The target was the ribosomal processing cysteine protease Prp, from unclassified Bacillota.

Target sequence: MITVEVFRGADGRIRGFRAQGHAGYGEYGNDIVCAAVSAITQTAVLGLLRHLELPVRLKQADGYLECLLSDDERSQGQAAQSVLATMVLGLQEVQRQYPERVRVRYAVPVPNKAGAAAQARV

Starting minibinder: SSNYKSWEDVGKVHEKYAKGKSIEELFKDKEYLKALEKAYEELAKKSPVAKAMLELVRAALKKVEKEEKS

This is the structural model for those sequences.
């Protein structure tokens, strides 16, 4: 089961996400859903980092990707929210096709504290 | 029935290029971004979400190409 937690504050704004489950390399047919989820989430991170040039906190490990936005006005602005909303819609398309493999849900925001800046700033 | 093999195709591109690379390395890999663009172009014919994702990839690709030209 791949779980994507979308961190959404009381104001409805997405503060980040955490994708976890099995996203490691395996037999091609066994990892197709993981690969699709990874591509969608990393496309969203690409948009935040390369297109919008926003500072994000990333944590990546085997089967784990976490992306936390800063609290500043640009990071909470309409452009970043559109990228993240698009990501959620794409994940929901995959969930609809593989409901036993993918779960997308909203969760309480994780504190964005004591952190280094995002690594992939321009 | 659905052509969700196209999300599979996007995933295949990611899997092919992501092995042994950090996110930062991938996002600067022009071959990865071009392959990703091609997969999203096909899916964008059927998915408005994929069309929006394609725009993100194209913006990133323009940035990589600008950085490589001298």

All structures and binding outcomes here were computed, and none has been checked by experiment.

With the binder swaps Trp7 to Val and Val64 to Glu, the complex was predicted to form far less readily than with the starting design. Trp7, in the first helix, had rested against target Ile40, Gly90 and Val94 and hydrogen-bonded to Glu93, while Val64 only grazed target Arg50. The candidate had no reliable bound structure, so its contacts could not be read. Losing the large indole was the likelier cause, though neither swap was tested alone.

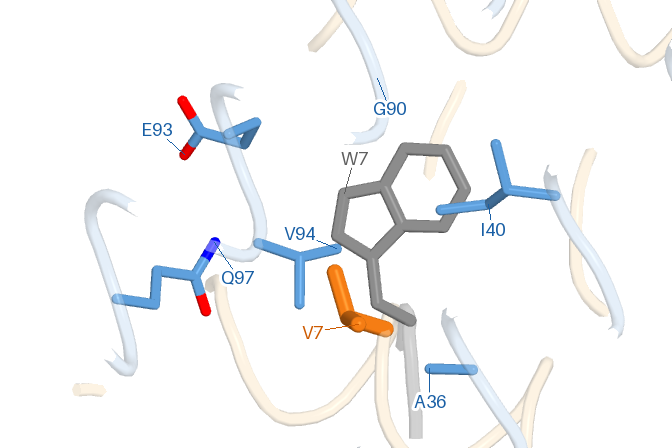
Trp7 to Val near target Ile40, Gly90, Glu93 and Val94, with the old side chain gray, the new one orange and target residues blue. Throughout, dashed lines are the polar contacts of just the one model drawn; only those that persist from model to model count as bonds in the text.

Leu26 to Phe with Leu33 to Val gave a likely poorer binder than the current lead, still the starting design. Phe26, in the second helix, leaned more fully on target Gln42, but the shorter Val33, in the third, no longer held target Leu46. Binder Leu56 also left target Thr43 and Gly47. The added ring apparently did not repay the lost packing.

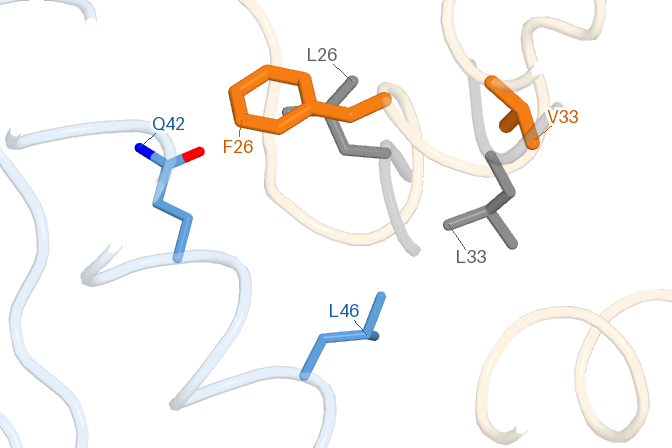
Leu26 to Phe and Leu33 to Val, with target Gln42 and Leu46.

Against the target, the candidate with Ile23 to Val and Leu56 to Ala was predicted to perform worse than the current lead. Ile23, in the second helix, had spanned target Gln42, Leu58 and Gln60; valine kept only Gln60, adding a backbone hydrogen bond to it. In the fourth helix, Leu56 had covered target Thr43, Gly47 and Val83, whereas alanine merely brushed the surface. Both swaps removed hydrophobic bulk, probably leaving gaps.

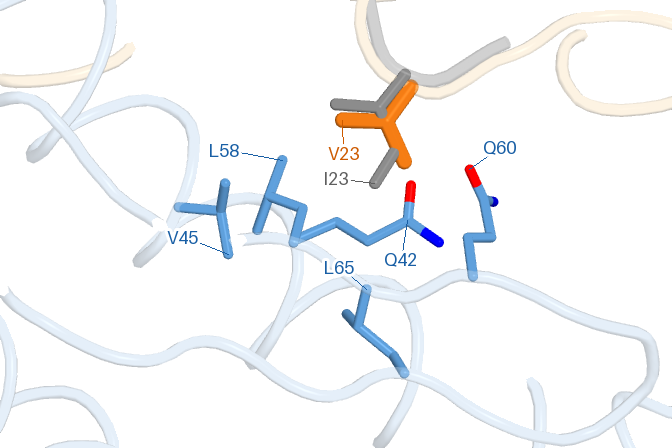
Ile23 to Val, with target Gln42, Leu58 and Gln60.

Introduced into the binder's fourth helix, Val49 to Leu and Ala60 to Leu were a large setback for predicted binding. Leu49 kept target Leu89 but lost Glu93, and Leu60 reached only target Leu46, as alanine had. Elsewhere, binder Leu33, Tyr40 and Met53 each lost packing, suggesting that the extra bulk propped the surfaces apart.

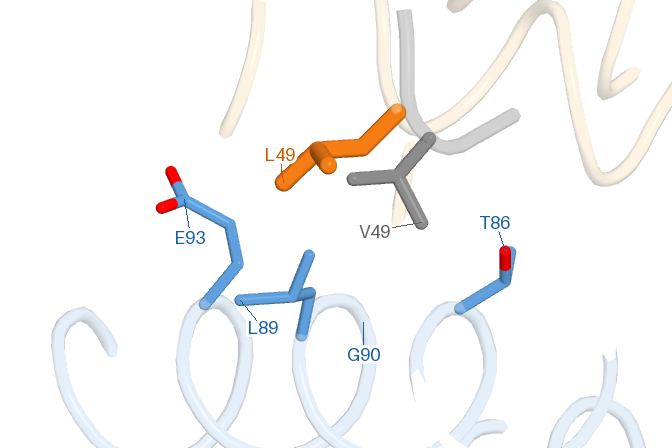
Val49 to Leu, with target Leu89 and Glu93.

The Glu8 to Ala variant engaged the target about as strongly as the current lead in the model, and was not kept. Either residue at this first-helix position lay against target Ile32, so the acidic group seemed to contribute little.

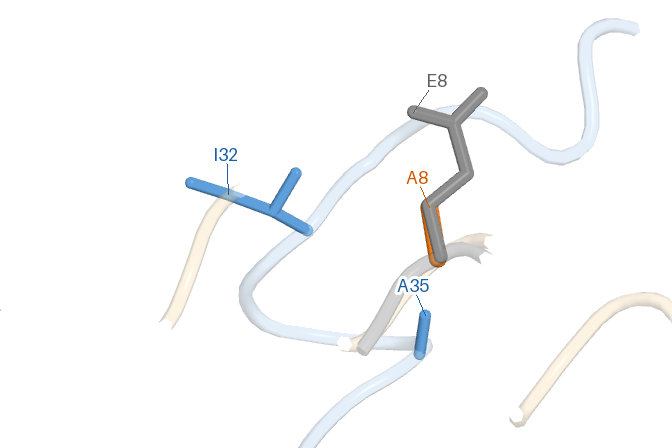
Glu8 to Ala beside target Ile32 and Ala35, with the old binder laid onto the new pose.

When the binder took Ala59 to Asn, the complex was expected to form less readily. This fourth-helix residue stayed against target His51 and gained a hydrogen bond to it, so the contacts did not explain the decline. Asparagine's poor fit to helices, or the cost of stripping water from its amide, may have outweighed the bond.

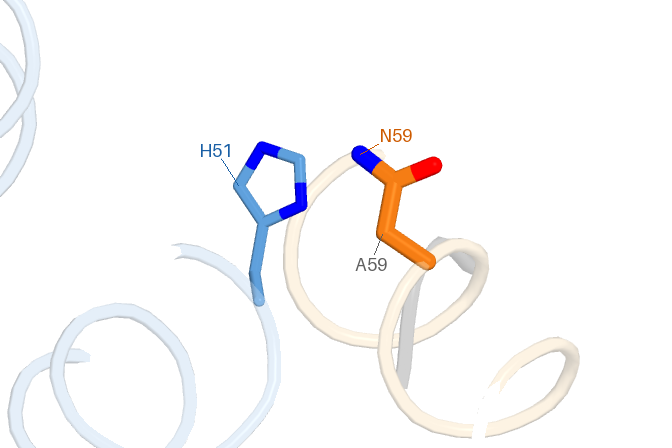
Ala59 to Asn, with target His51.

Tyr40 to Gln with Met53 to Tyr made a likely poorer binder than the current lead. Tyr40, in the third helix, had both covered and hydrogen-bonded to target Thr43, which glutamine scarcely reached. In the fourth helix, Tyr53 kept methionine's contacts with target Thr43 and Thr86, traded Met87 for Ile40, and hydrogen-bonded to the Ile40 backbone. Binder Trp7 lost its bond to target Glu93, hinting that the new ring disturbed the surrounding fit.

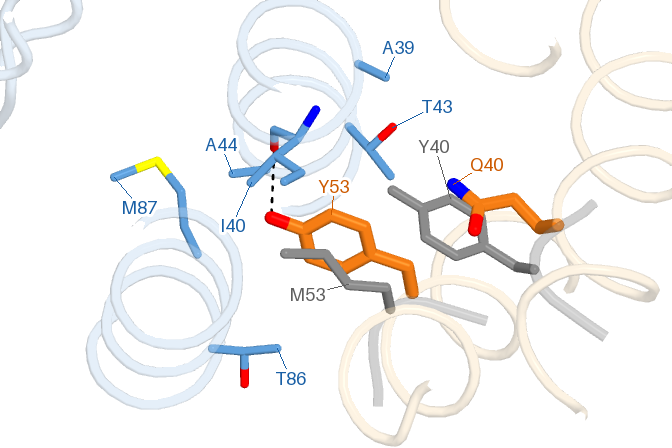
Met53 to Tyr and Tyr40 to Gln, with target Ile40, Thr43, Thr86 and Met87.

The candidate carrying Tyr40 to His and Val64 to Ser performed worse than the current lead in the prediction. His40 hardly met target Thr43, and binder Leu56 slipped off that residue too. Ser64, late in the fourth helix, turned a glancing contact with target Arg50 into a hydrogen bond, which apparently could not make up for the exposure of Thr43.

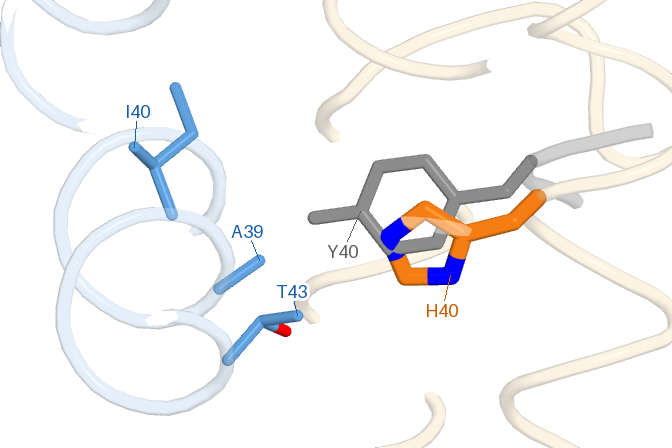
Tyr40 to His, with target Ala39, Ile40 and Thr43.

Leu56 to Gln and Ala60 to Ser together set predicted binding back. Gln56 retained target Val83 but gave up Thr43 and Gly47, while Ser60 sat against target Leu46 as alanine had. Both swaps brought polar groups to largely nonpolar contacts without finding hydrogen-bond partners on the target, a plausible source of the loss.

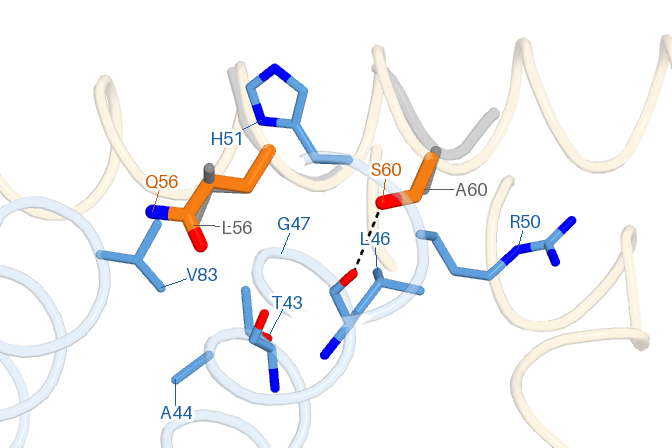
Leu56 to Gln and Ala60 to Ser, with target Thr43, Leu46, Gly47 and Val83.

The variant with Tyr40 to Asn and Lys63 to Glu was modeled to engage the target far less strongly than the current lead. Neither new residue kept a stable target contact. Lys63, in the fourth helix, had lain along target Arg50 and formed a salt bridge with Glu53, which a glutamate would tend to repel. The hold of binder Tyr40 on target Thr43 vanished too, so either swap could have been responsible.

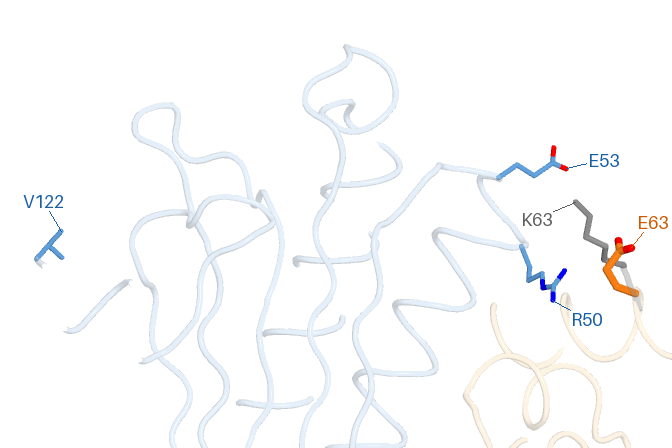
Lys63 to Glu, with target Arg50 and Glu53.

With Glu15 to Asp and Tyr40 to Thr in the binder, the complex was predicted to form far less readily. Glu15, in the first helix, had rested on target Ala35; aspartate only skimmed Ala35 and Tyr25. Thr40 lost target Thr43, and binder Met53 came away from target Thr86 and Met87. Smaller or more polar residues at binder position 40 had repeatedly fared badly, though always alongside another swap.

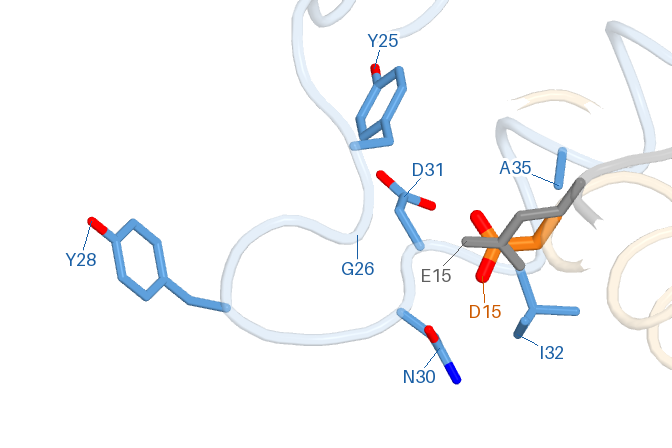
Glu15 to Asp, with target Tyr25, Ile32 and Ala35.

His14 to Phe with Tyr40 to Phe produced a likely better binder, which became the current lead. In the first helix, Phe14 kept histidine's contacts with target Ser38, Ala39 and Gln42 and extended to Ala35, where a nonpolar ring should be cheaper to bury. Phe40 lost the hydrogen bond to target Thr43 and touched it only lightly, so that bond was evidently dispensable in this pairing. Binder Met53 shifted from target Thr86 and Met87 toward Ile40. The gain could not be assigned to either swap alone.

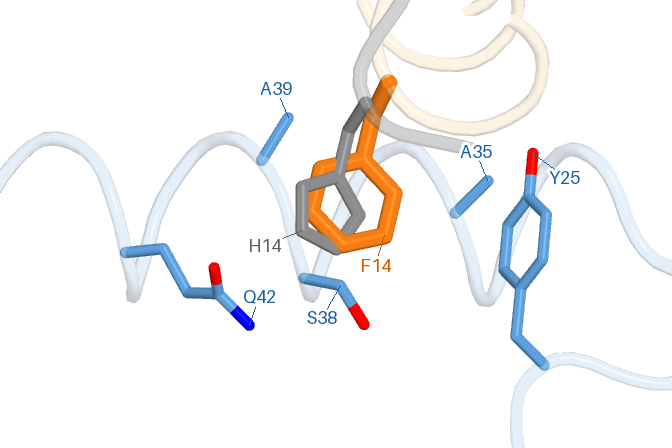
His14 to Phe, with target Ala35, Ser38, Ala39 and Gln42.

Against the target, the form with Leu36 to Asn and Ala52 to Thr was computed to perform far worse than the current lead. Third-helix position 36 only grazed target Thr43 before and after, and fourth-helix Thr52 drew closer to target Thr86. Binder Phe14 lost target Ala35 and binder Glu8 lost target Tyr98, but these changes hardly explained so large a drop. Both new residues suit helices less well and may have unsettled the binder's fold.

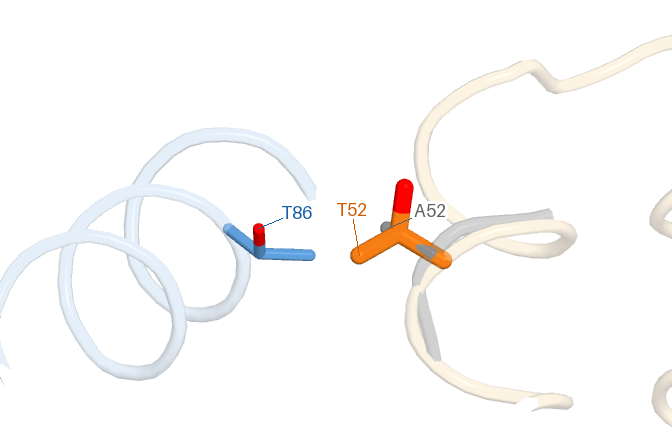
Ala52 to Thr, with target Thr86.

Introduced together, Ser47 to Ile and Val49 to Ser were a major setback for predicted binding. In the loop before the fourth helix, Ile47 replaced serine's hydrogen bond to target Glu93 with simple packing, and binder Trp7 lost its bond to the same glutamate. Ser49 made only faint contacts where valine had fitted against target Thr86, Leu89 and Glu93. The pair probably deprived a carboxylate of partners while uncovering a hydrophobic patch.

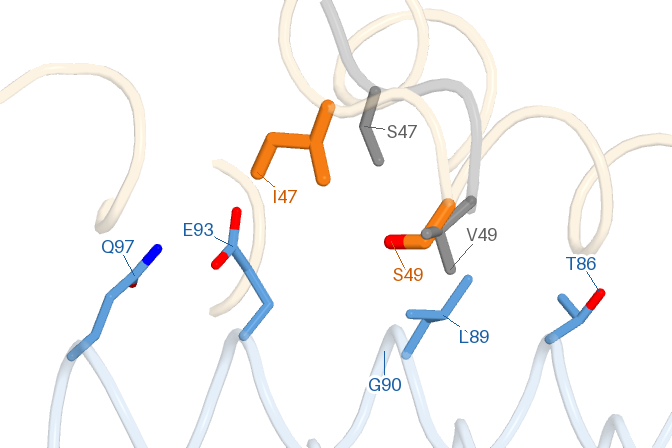
Val49 to Ser and Ser47 to Ile, with target Thr86, Leu89 and Glu93.

The Phe14 to Ser variant engaged the target less strongly than the current lead in the model. Serine stayed against target Ala35 and Ala39 and hydrogen-bonded to the Ala35 backbone, but lost Ser38 and Gln42. This lone swap suggested that a ring's broad coverage was worth more here than one polar bond.

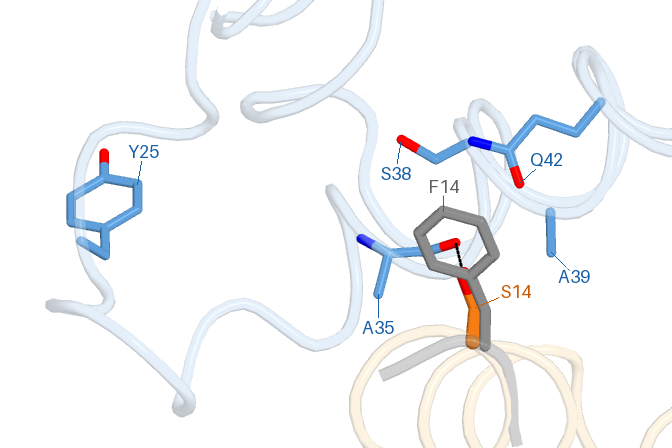
Phe14 to Ser, with target Ala35, Ser38, Ala39 and Gln42.

When the binder took Leu56 to His, the complex was predicted to form more readily, and this candidate became the current lead. Histidine kept target Gly47, let go of Val83 and hydrogen-bonded to His51. Binder Phe40 settled onto target Thr43, although binder Ser47 lost its bond to target Glu93. Unlike the earlier alanine and glutamine, the flat imidazole could both cover the glycine and reach a polar partner, which may explain its advantage.

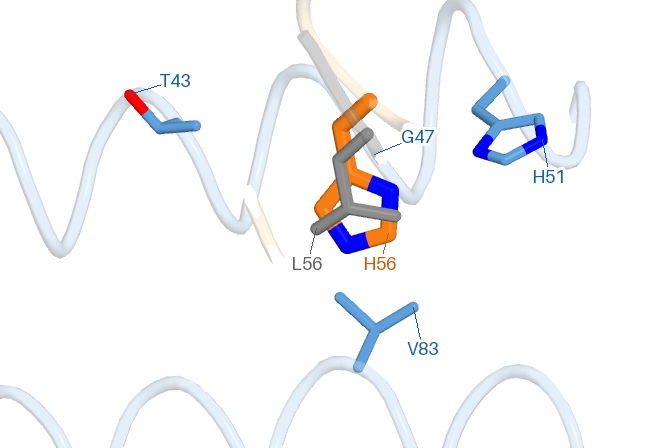
Leu56 to His, with target Gly47, His51 and Val83.

Glu15 to Ala with Ser47 to Asn gave a likely better binder, and both swaps were carried into the current lead. Asn47 restored the hydrogen bond to target Glu93, perhaps through its longer reach. Ala15 had less contact with target Ala35 than glutamate, but it favors helices and removed a charge beside a nonpolar residue. Binder His56 also picked up target Val83, and binder Ala60 met target Arg50. The two swaps' contributions were not separated.

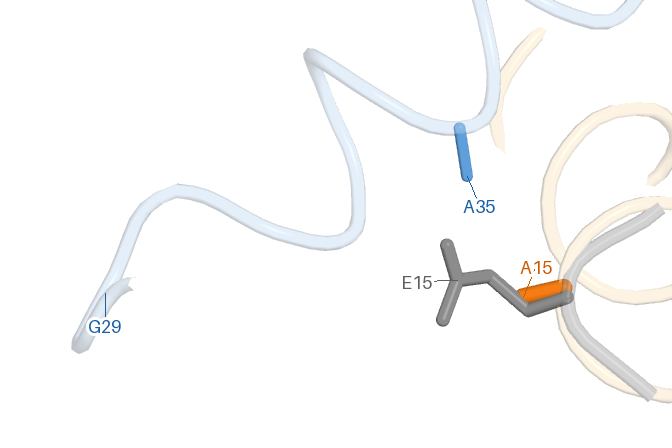
Glu15 to Ala, with target Gly29 and Ala35.

The candidate with Gly11 to Ile and Lys28 to Gln was predicted to perform far worse than the current lead. First-helix Gly11 had sat just off target Ala35, Ala36 and Ala39; isoleucine pressed against Ile32 and Ala36. Nearby, binder Trp7 lost target Val94, and binder Glu8 lost target Ile32 and a hydrogen bond to Tyr98, as though the helix had been wedged outward. Second-helix Gln28 also gave up lysine's contact with target Val122, so crowding was only one possible cause.

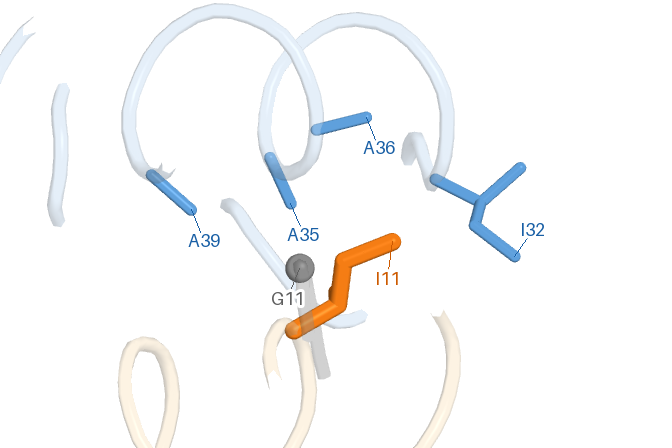
Gly11 to Ile, with target Ile32, Ala35, Ala36 and Ala39.

The best design overall combined His14 to Phe, Glu15 to Ala, Tyr40 to Phe, Ser47 to Asn and Leu56 to His. It had a confidently modeled interface and was predicted to bind far better than the start.

Final minibinder: SSNYKSWEDVGKVFAKYAKGKSIEELFKDKEYLKALEKAFEELAKKNPVAKAMLEHVRAALKKVEKEEKS

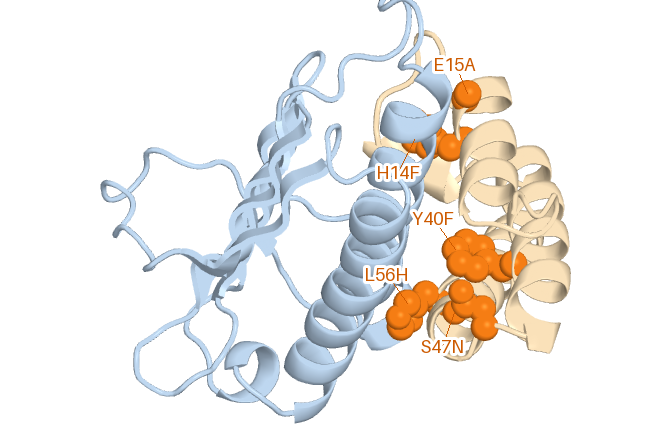
The final complex, with the target pale blue, the binder pale orange and side chains that differ from the start as orange spheres.

The predictions favored broad, mostly nonpolar coverage of the target's helical face. On the binder, that meant Trp7 against target Ile40 and Val94, Phe14 over target Ser38, Ala39 and Gln42, and Phe40 and Met53 around target Thr43. Binder Ile23 and Phe27 extended the cover to target Leu58, Val45, Leu46 and Leu49, while a compact Val49 suited target Thr86 and Leu89. The favored polar groups had well-placed partners: binder Trp7 and Asn47 with target Glu93, binder His56 with target His51, and salt bridges from binder Lys63 and Glu67 to target Glu53 and Arg50, respectively.

The predictions disfavored added bulk at binder positions 11, 49 and 60, shrinking the large hydrophobic residues, small or polar replacements at position 40, and a charge reversal at 63, although most of that evidence came from paired swaps. They also argued against chasing hydrogen bonds for their own sake, since serine at binder position 14 and asparagine at 59 each gained one and still lowered predicted binding.